An arginine on a target helix, beside a serine-rich stretch of loop, is the landmark of this site on a CinA C-terminal domain-containing protein from Bacillota. The binder is a nanobody.

Target: MIKEIVKICGLSKEEILSKLKVFEGFGVDFSVEENCLDATITMTSDASRDVFETVKSRVYNVFEEEVYSASEGSLEEIAARLLRMNNRTLAVGESLTGGEICSRLTSIAGISANFYEGIVCYNRASKVERLGVPKSVLADYGAVSRETAYAMVKGLCKRPVDIALATTGLAGPTGDEGKPVGLVYIAVGGGEFITVFERRFSGSRNEIRTATSNVALFYLIRYLKGDILRL

Starting nanobody: ELQLVESGGGLVQAGGSLTVSCAASGSLSSYKATGWSRQAPGKERELVAEINRYGLTNYADTVKGRFTISRDNAKNTLYLQMNSLKPEDTAMYYCAAGKLFLFELNGYVYWGQGTQVTVSG

Predicted starting complex, target first:
């Protein structure tokens, strides 16, 4: 019996199962474990290796934008490995995620070679004082905005690091600034290139925080792989 | 159905150099990763080197600094330049193309039949 996994980020269990339906009847069984948009697809088969590899290749085509690993590694383990392999250093700024990203990265032995600083800039004043977010950006766009996420990464890039990652958003239970619960901005960048992603997550306060942390680590992985560099 | 054919293997003295090549039946640059693995007698297959479509590279610690992977997109050919060869580099070397650039065997879906490299002395 052949057994392999693929790990993906950004889709719910229902979305993943829906996309897998096209592979029914080809001799490969699927199971999906998903938590806050972080998922493991397990593929099992008694068919030949050739049949299995054909299905696997097509599964990778379907999930091309979401796959981050073909091994048991967590998002933070894969991110840490890529930082080490590429000899890159990182600073992280967290608002709504409250240190969850930093906590997960620092759980990896040896991360100090690649992780310079994590800062939880939870209040507006902290974003100004610690990250240099312009007061006008906060006044004009609010703390949960594309402009604020961009400015947070700009401030982090003043550290002696190659890459910066920042999160800001509304975990709930109520909205703020005229903006809905679950609105989140994630920014990643280094040098002259910063990309800001807007997402709308659903669920409890903690589910939104964890989904944001998962997706932020996934965007960092994609950045390190060259998938979101603007060339 | 990408076909991969390796060549350039052979017998070489310890400390010597050898380049192995892999001719592909289609565009290698369309794959997220292309790379080389090896399998020595009685051992499991291991990744040696990979290169992504943007030119970023990863190497196994055991070959870092001695081996260089490169790709000629115009010829659809992947190369592995092996310098300072040691007897423990003796293995069947396999070319591969895959969907993941994470230095993981399971990310590879097309494989060649291999070319034997034997390091004596």
């Amino acid at each position: 019996m052949i057994k392999e996994i693929v790990k993906i980020c950004g889709l719910s269990k229902e979305e993943i199962l829906s996309k897998l339906k096209v592979f029914e009847g080809f001799g490969v069984d699927f199971s999906v474990e998903e938590n806050c948009l972080d998922a493991t697809i397990t593929m099992t088969s008694d068919a030949s290796r050739d049949v299995f590899e054909t299905v696997k290749s097509r599964v990778y085509n379907v999930f091309e934008e979401e796959v981050y690993s073909a091994s048991e590694g967590s998002l933070e383990e894969i991110a840490a490995r890529l930082l080490r392999m590429n000899n890159r250093t990182l600073a992280v700024g967290e608002s709504l995620t409250g240190g969850e990203i930093c906590s997960r990265l620092t759980s990896i032995a040896g991360i100090s070679a690649n992780f310079y600083e994590g800062i939880v800039c939870y209040n507006r004043a902290s974003k100004v004082e610690r990250l240099g977010v312009p007061k006008s950006v906060l006044a004009d766009y609010g703390a949960v905005s594309r402009e604020t996420a961009y400015a947070m990464v700009k401030g982090l890039c003043k550290r002696p690091v190659d890459i910066a990652l920042a999160t800001t958003g509304l975990a709930g239970p109520t909205g703020d600034e005229g903006k809905p619960v679950g609105l989140v901005y994630i920014a990643v960048g280094g040098g002259e290139f910063i990309t800001v992603f807007e997402r709308r997550f659903s669920g409890s306060r903690n589910e939104i925080r964890t989904a944001t942390s998962n997706v932020a680590l996934f965007y960092l992985i994609r950045y390190l792989k060259g998938d979101i560099l603007r060339l | 159905e990408l076909q991969l054919v390796e060549s350039g293997g052979g017998l070489v003295q310890a400390g010597g150099s050898l380049t192995v090549s892999c001719a592909a039946s289609g565009s290698l640059s369309s794959y997220k990763a292309t790379g080389w693995s090896r399998q020595a007698p009685g051992k499991e297959r291991e990744l040696v080197a990979e290169i992504n479509r943007y030119g970023l590279t990863n190497y196994a610690d055991t070959v870092k600094g001695r081996f260089t992977i490169s790709r000629d997109n115009a010829k659809n050919t992947l190369y592995l330049q092996m310098n300072s060869l040691k007897p423990e580099d003796t293995a069947m070397y396999y070319c591969a193309a895959g969907k993941l650039f994470l230095f993981e065997l399971n990310g590879y879906v097309y494989w060649g039949q291999g070319t034997q490299v034997t390091v004596s002395g």

All structures and outcomes here are computed, not measured. Numbering runs sequentially along each chain rather than by an antibody scheme. Each mutant carries replacements in the nanobody and is built from, and compared with, the reference: the best design so far.

N52D and L100Y come together. Asn52 in CDR2 hydrogen-bonds to the backbone of target Lys225, while Leu100 in CDR3 rests against target Tyr60 and Val67. Is the pair predicted to be favourable or unfavourable for binding?

Result: Strongly unfavourable. No reliable pose emerges. An acid could spoil the backbone bond, or a ring could crowd the leucine's space, but this mutant cannot separate them.

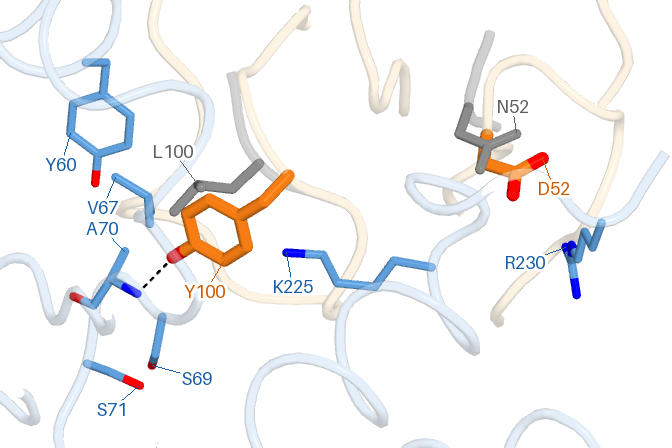
N52D and L100Y near target Tyr60, Val67 and Lys225, with old side chains gray, new ones orange and target residues blue. Only one of the repeated predictions is pictured each time, with dashes for its possible hydrogen bonds; the text goes by what most predictions agree on, which may be fewer bonds.

E104D and N106G alter CDR3. Glu104 forms a salt bridge with the target's landmark Arg81 and hydrogen-bonds to its Ser69, Ser71 and Ala70 backbone; Asn106's backbone bonds to target Lys56 and Tyr60. Is this mutant expected to bind more tightly than the reference?

Result: No; predicted binding is weaker. Its placement is uncertain. The shorter acid may miss its partners, or glycine may loosen the loop.

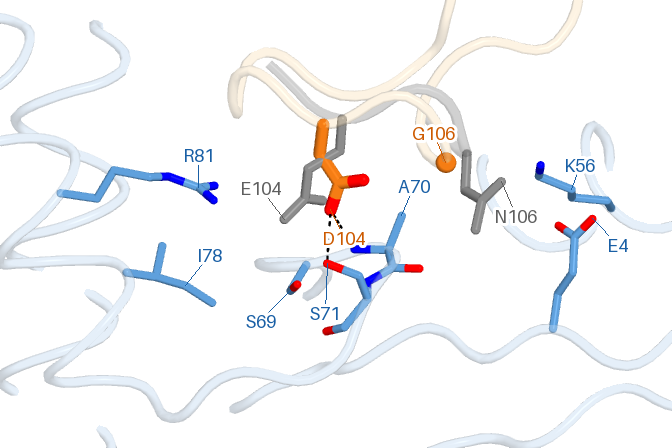
E104D and N106G near target Lys56, Ser69, Ser71 and Arg81.

L56Q replaces a CDR2 leucine lying against target Lys225. Is the modelled mutant a stronger binder than the reference, or a weaker one?

Result: Neither; it is predicted to bind equivalently and is not kept. Glutamine only grazes target Leu224, Lys225 and Gly226, suggesting that leucine's packing contributes little.

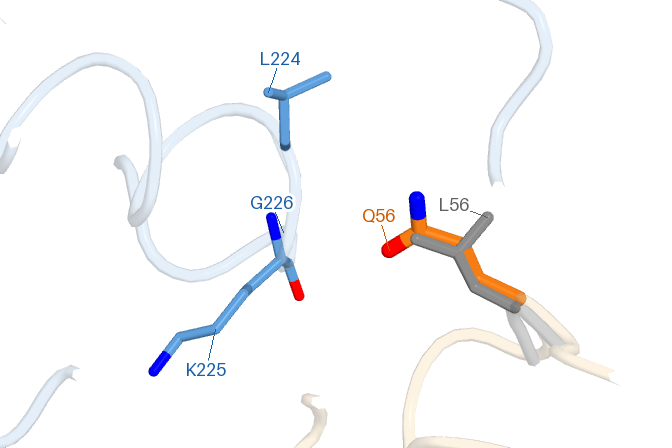
L56Q beside target Leu224, Lys225 and Gly226.

F103I removes a CDR3 ring that sits on target Met85. How does it alter the predicted interaction?

Result: The interaction is diminished. Isoleucine touches target Met85 and Arg81, and binder Asn106 gains a bond to target Ala70, but binder Leu102 loses its backbone bond to Arg81. The branched side chain may shift the loop.

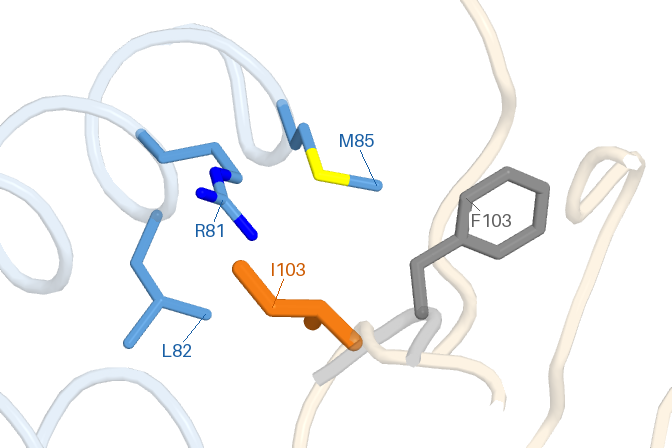
F103I beside target Arg81, Leu82 and Met85.

Y54V shrinks a CDR2 tyrosine that leans on target Gly226. How does predicted affinity change?

Result: It holds steady, and the reference stays. Valine merely brushes target Gly226 and Arg230, so the ring seems dispensable.

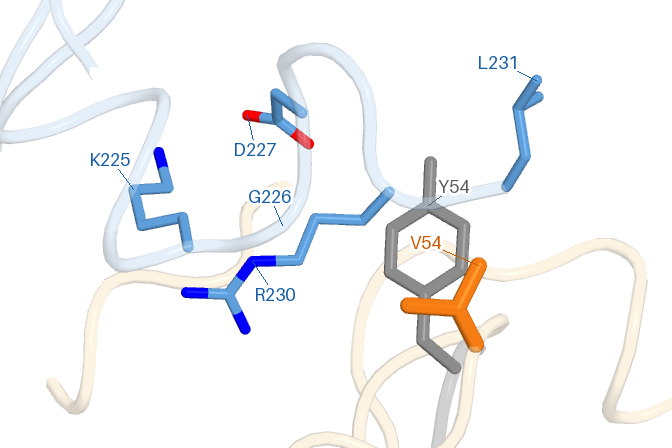
Y54V near target Gly226 and Arg230.

Y54N exchanges that same ring over target Gly226 for a small amide. Is this favourable or unfavourable for computed binding?

Result: Favourable, and Y54N joins the reference. Asn54 makes no consistent target contact, so contacts do not explain the gain. Since valine gives no benefit, polarity may matter more than ring removal.

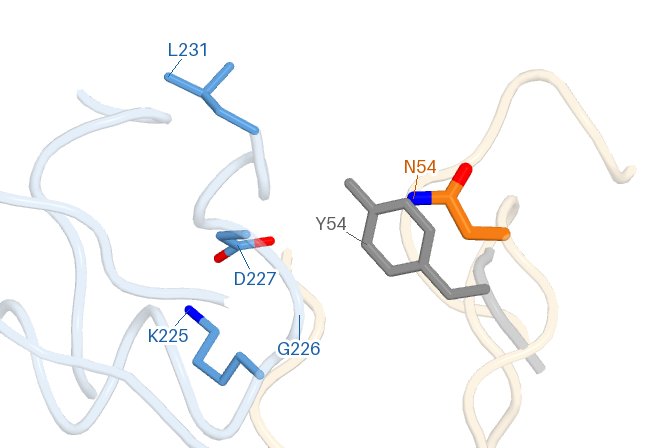
Y54N near target Lys225, Gly226 and Asp227.

L100V shortens the CDR3 leucine that meets target Tyr60 and Val67. Does the mutant bind more tightly than the reference in the prediction?

Result: No; predicted binding is far weaker. Valine scarcely reaches that surface, and binder Leu102 leaves target Tyr68. Binder Lys99 gains a salt bridge with target Glu64, but binder Lys32 approaches the like charge of target Arg222. Poorer packing may unsettle the wider interface.

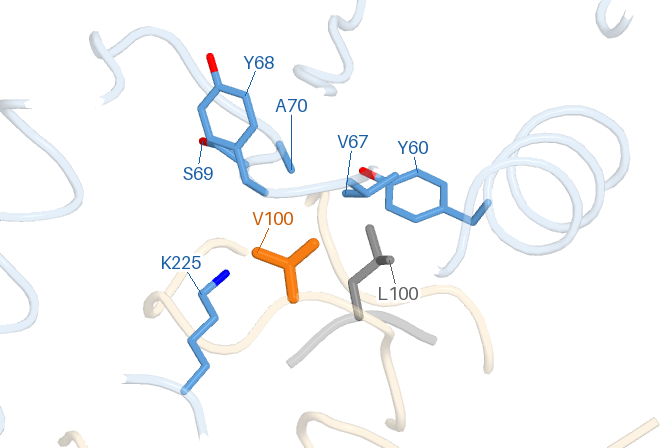
L100V near target Tyr60, Val67 and Tyr68.

N58D puts a charge on a CDR2 position whose asparagine touches target Met85. Does the prediction describe a stronger binder or a weaker one?

Result: A much weaker predicted binder. Asp58 keeps the Met85 contact and pairs with target Arg81, but binder Glu104 loses its own bridge to that arginine and binder Phe103 leaves Met85. The acids apparently compete for one partner.

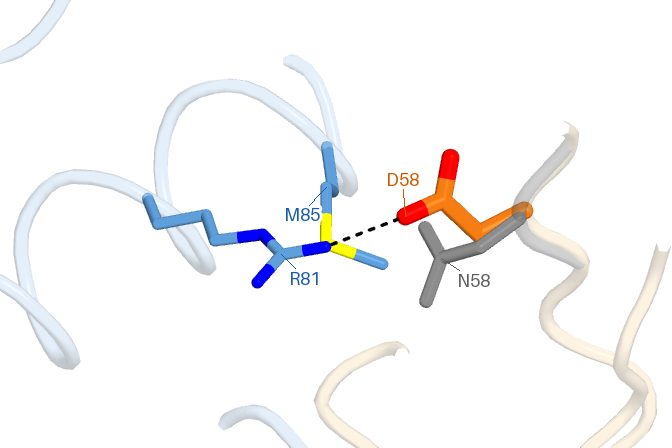
N58D near target Arg81 and Met85, with the old binder overlaid on the new pose.

L102D and Y108Q both lie in CDR3. Leu102 nestles against target Tyr68, Ser69 and Lys225, its backbone bonding to Arg81; Tyr108 hardly reaches target Glu53 and Lys56. How does the pair alter the modelled interaction?

Result: It is greatly diminished, leaving no dependable pose. The cost of burying an acid at position 102 is a plausible cause, though neither replacement is tested alone.

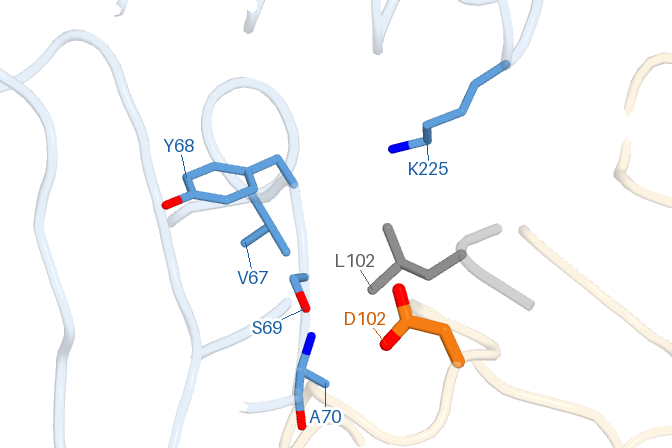
L102D near target Tyr68, Ser69 and Lys225, with the mutant overlaid on the earlier design's pose.

E104I puts a hydrocarbon where glutamate links target Arg81 to the Ser69–Ser71 loop. What happens to predicted affinity?

Result: It falls sharply. The nanobody cannot be placed reliably, probably because isoleucine's side chain offers neither charge nor hydrogen bonds.

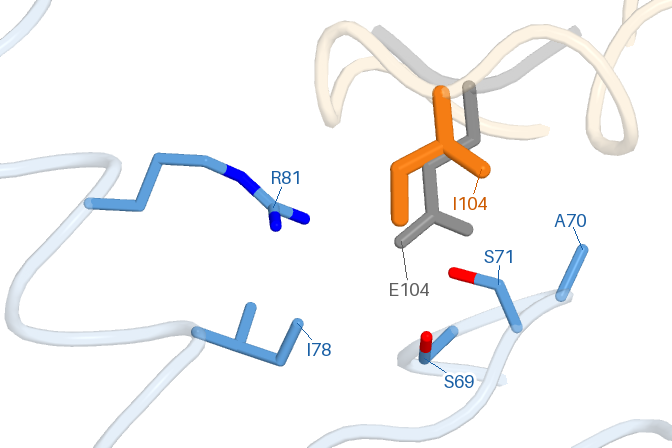
E104I near target Ser69, Ser71 and Arg81.

E104V gives a smaller nonpolar side chain to the glutamate's place between those target serines and Arg81. Is it predicted to favour binding or disfavour it?

Result: It is strongly unfavourable, again without a trustworthy pose. Two nonpolar sizes fare alike, pointing to the loss of polar interactions.

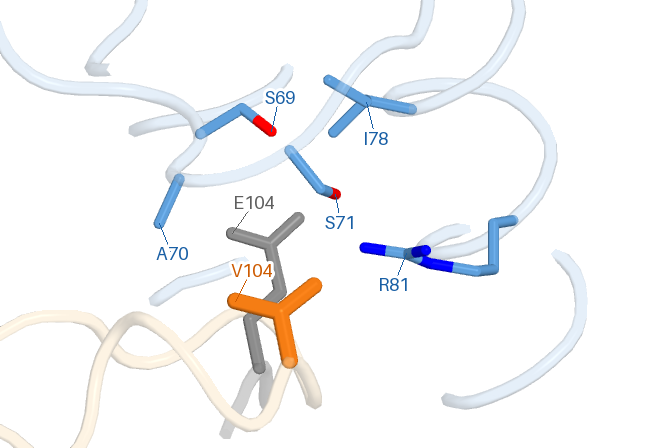
E104V near target Ser69, Ala70, Ser71 and Arg81.

L100Y, now alone, enlarges the leucine against target Tyr60 and Val67. Is tighter binding than the reference's expected?

Result: No; predicted binding is far weaker, and no convincing pose appears. Tyrosine is probably too bulky here. That could also account for the earlier N52D and L100Y outcome, leaving N52D's effect unknown.

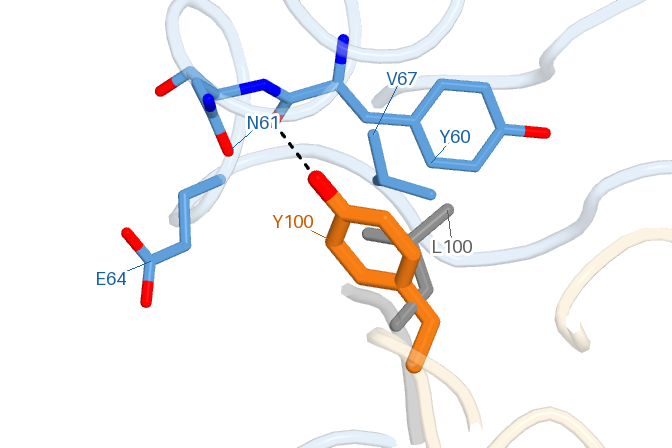
L100Y near target Tyr60, Glu64 and Val67.

L100V and L102G trim two CDR3 leucines, one touching target Tyr60 and Val67, the other target Tyr68, Ser69 and Lys225. Is the computed mutant a stronger binder or a weaker one?

Result: A stronger predicted binder, and both replacements enter the reference. Val100 settles against target Tyr60 and Ser69, and Gly102 keeps the backbone bond to Arg81. Binder Asn54 and Phe101 gain hydrogen bonds to target Lys225, although binder Asn106 loses one to Tyr60. Since L100V alone fares badly, glycine may give the loop room to seat the valine. L102G by itself is untested.

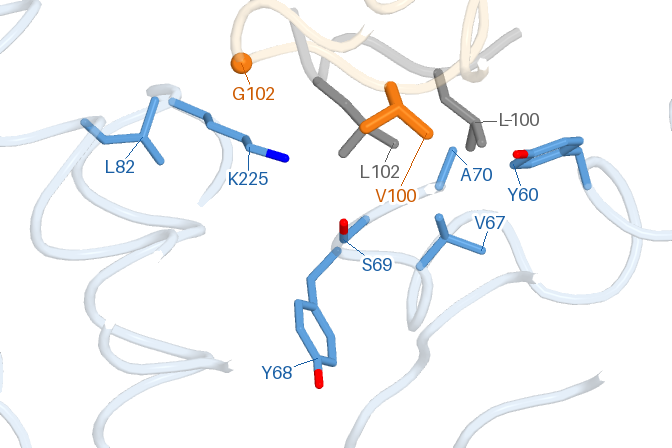
L100V and L102G near target Tyr60, Tyr68, Ser69 and Lys225.

L56I moves the branch point of the CDR2 leucine resting on target Lys225. How does this alter the predicted interaction?

Result: The interaction is enhanced, and L56I is kept. Ile56 still meets Lys225. Binder Asn58 now hydrogen-bonds to target Asn86, framework Asp61 forms a salt bridge with target Arg84, and framework Lys64 bonds to the backbone of target Met85. Isoleucine may help align the neighbouring stretch of nanobody.

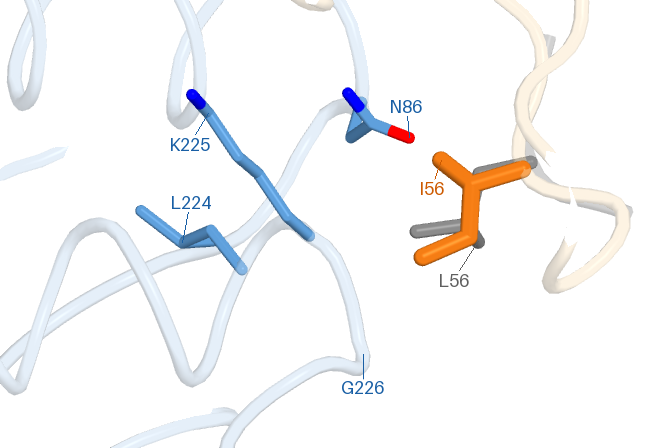
L56I near target Asn86, Leu224 and Lys225.

The best design carries Y54N, L56I, L100V and L102G. Its interface is confidently modelled, and its predicted binding is far better than the start's.

Final nanobody: ELQLVESGGGLVQAGGSLTVSCAASGSLSSYKATGWSRQAPGKERELVAEINRNGITNYADTVKGRFTISRDNAKNTLYLQMNSLKPEDTAMYYCAAGKVFGFELNGYVYWGQGTQVTVSG

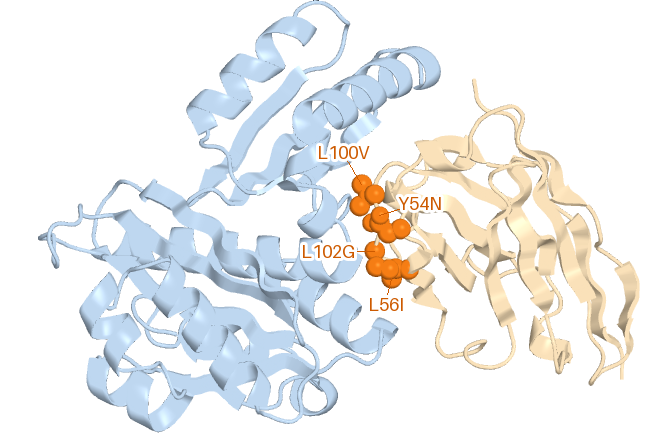
The final complex, target pale blue and binder pale orange, with side chains that differ from the start as orange spheres.

For this target, the predictions favour a CDR3 with glutamate at 104, joining target Arg81 to the serine loop, and phenylalanine at 103 over target Met85. Binder positions 100 and 102 are best chosen together: valine suits target Tyr60 with glycine at 102, but not with leucine there. In CDR2, they favour a small polar asparagine at 54 and a branched isoleucine at 56, beside target Lys225 and Gly226.

They disfavour nonpolar replacements at binder position 104, tyrosine at 100, isoleucine at 103 and a competing acid at 58. Aspartate at 52, 102 or 104 remains doubtful, having appeared only in double mutants.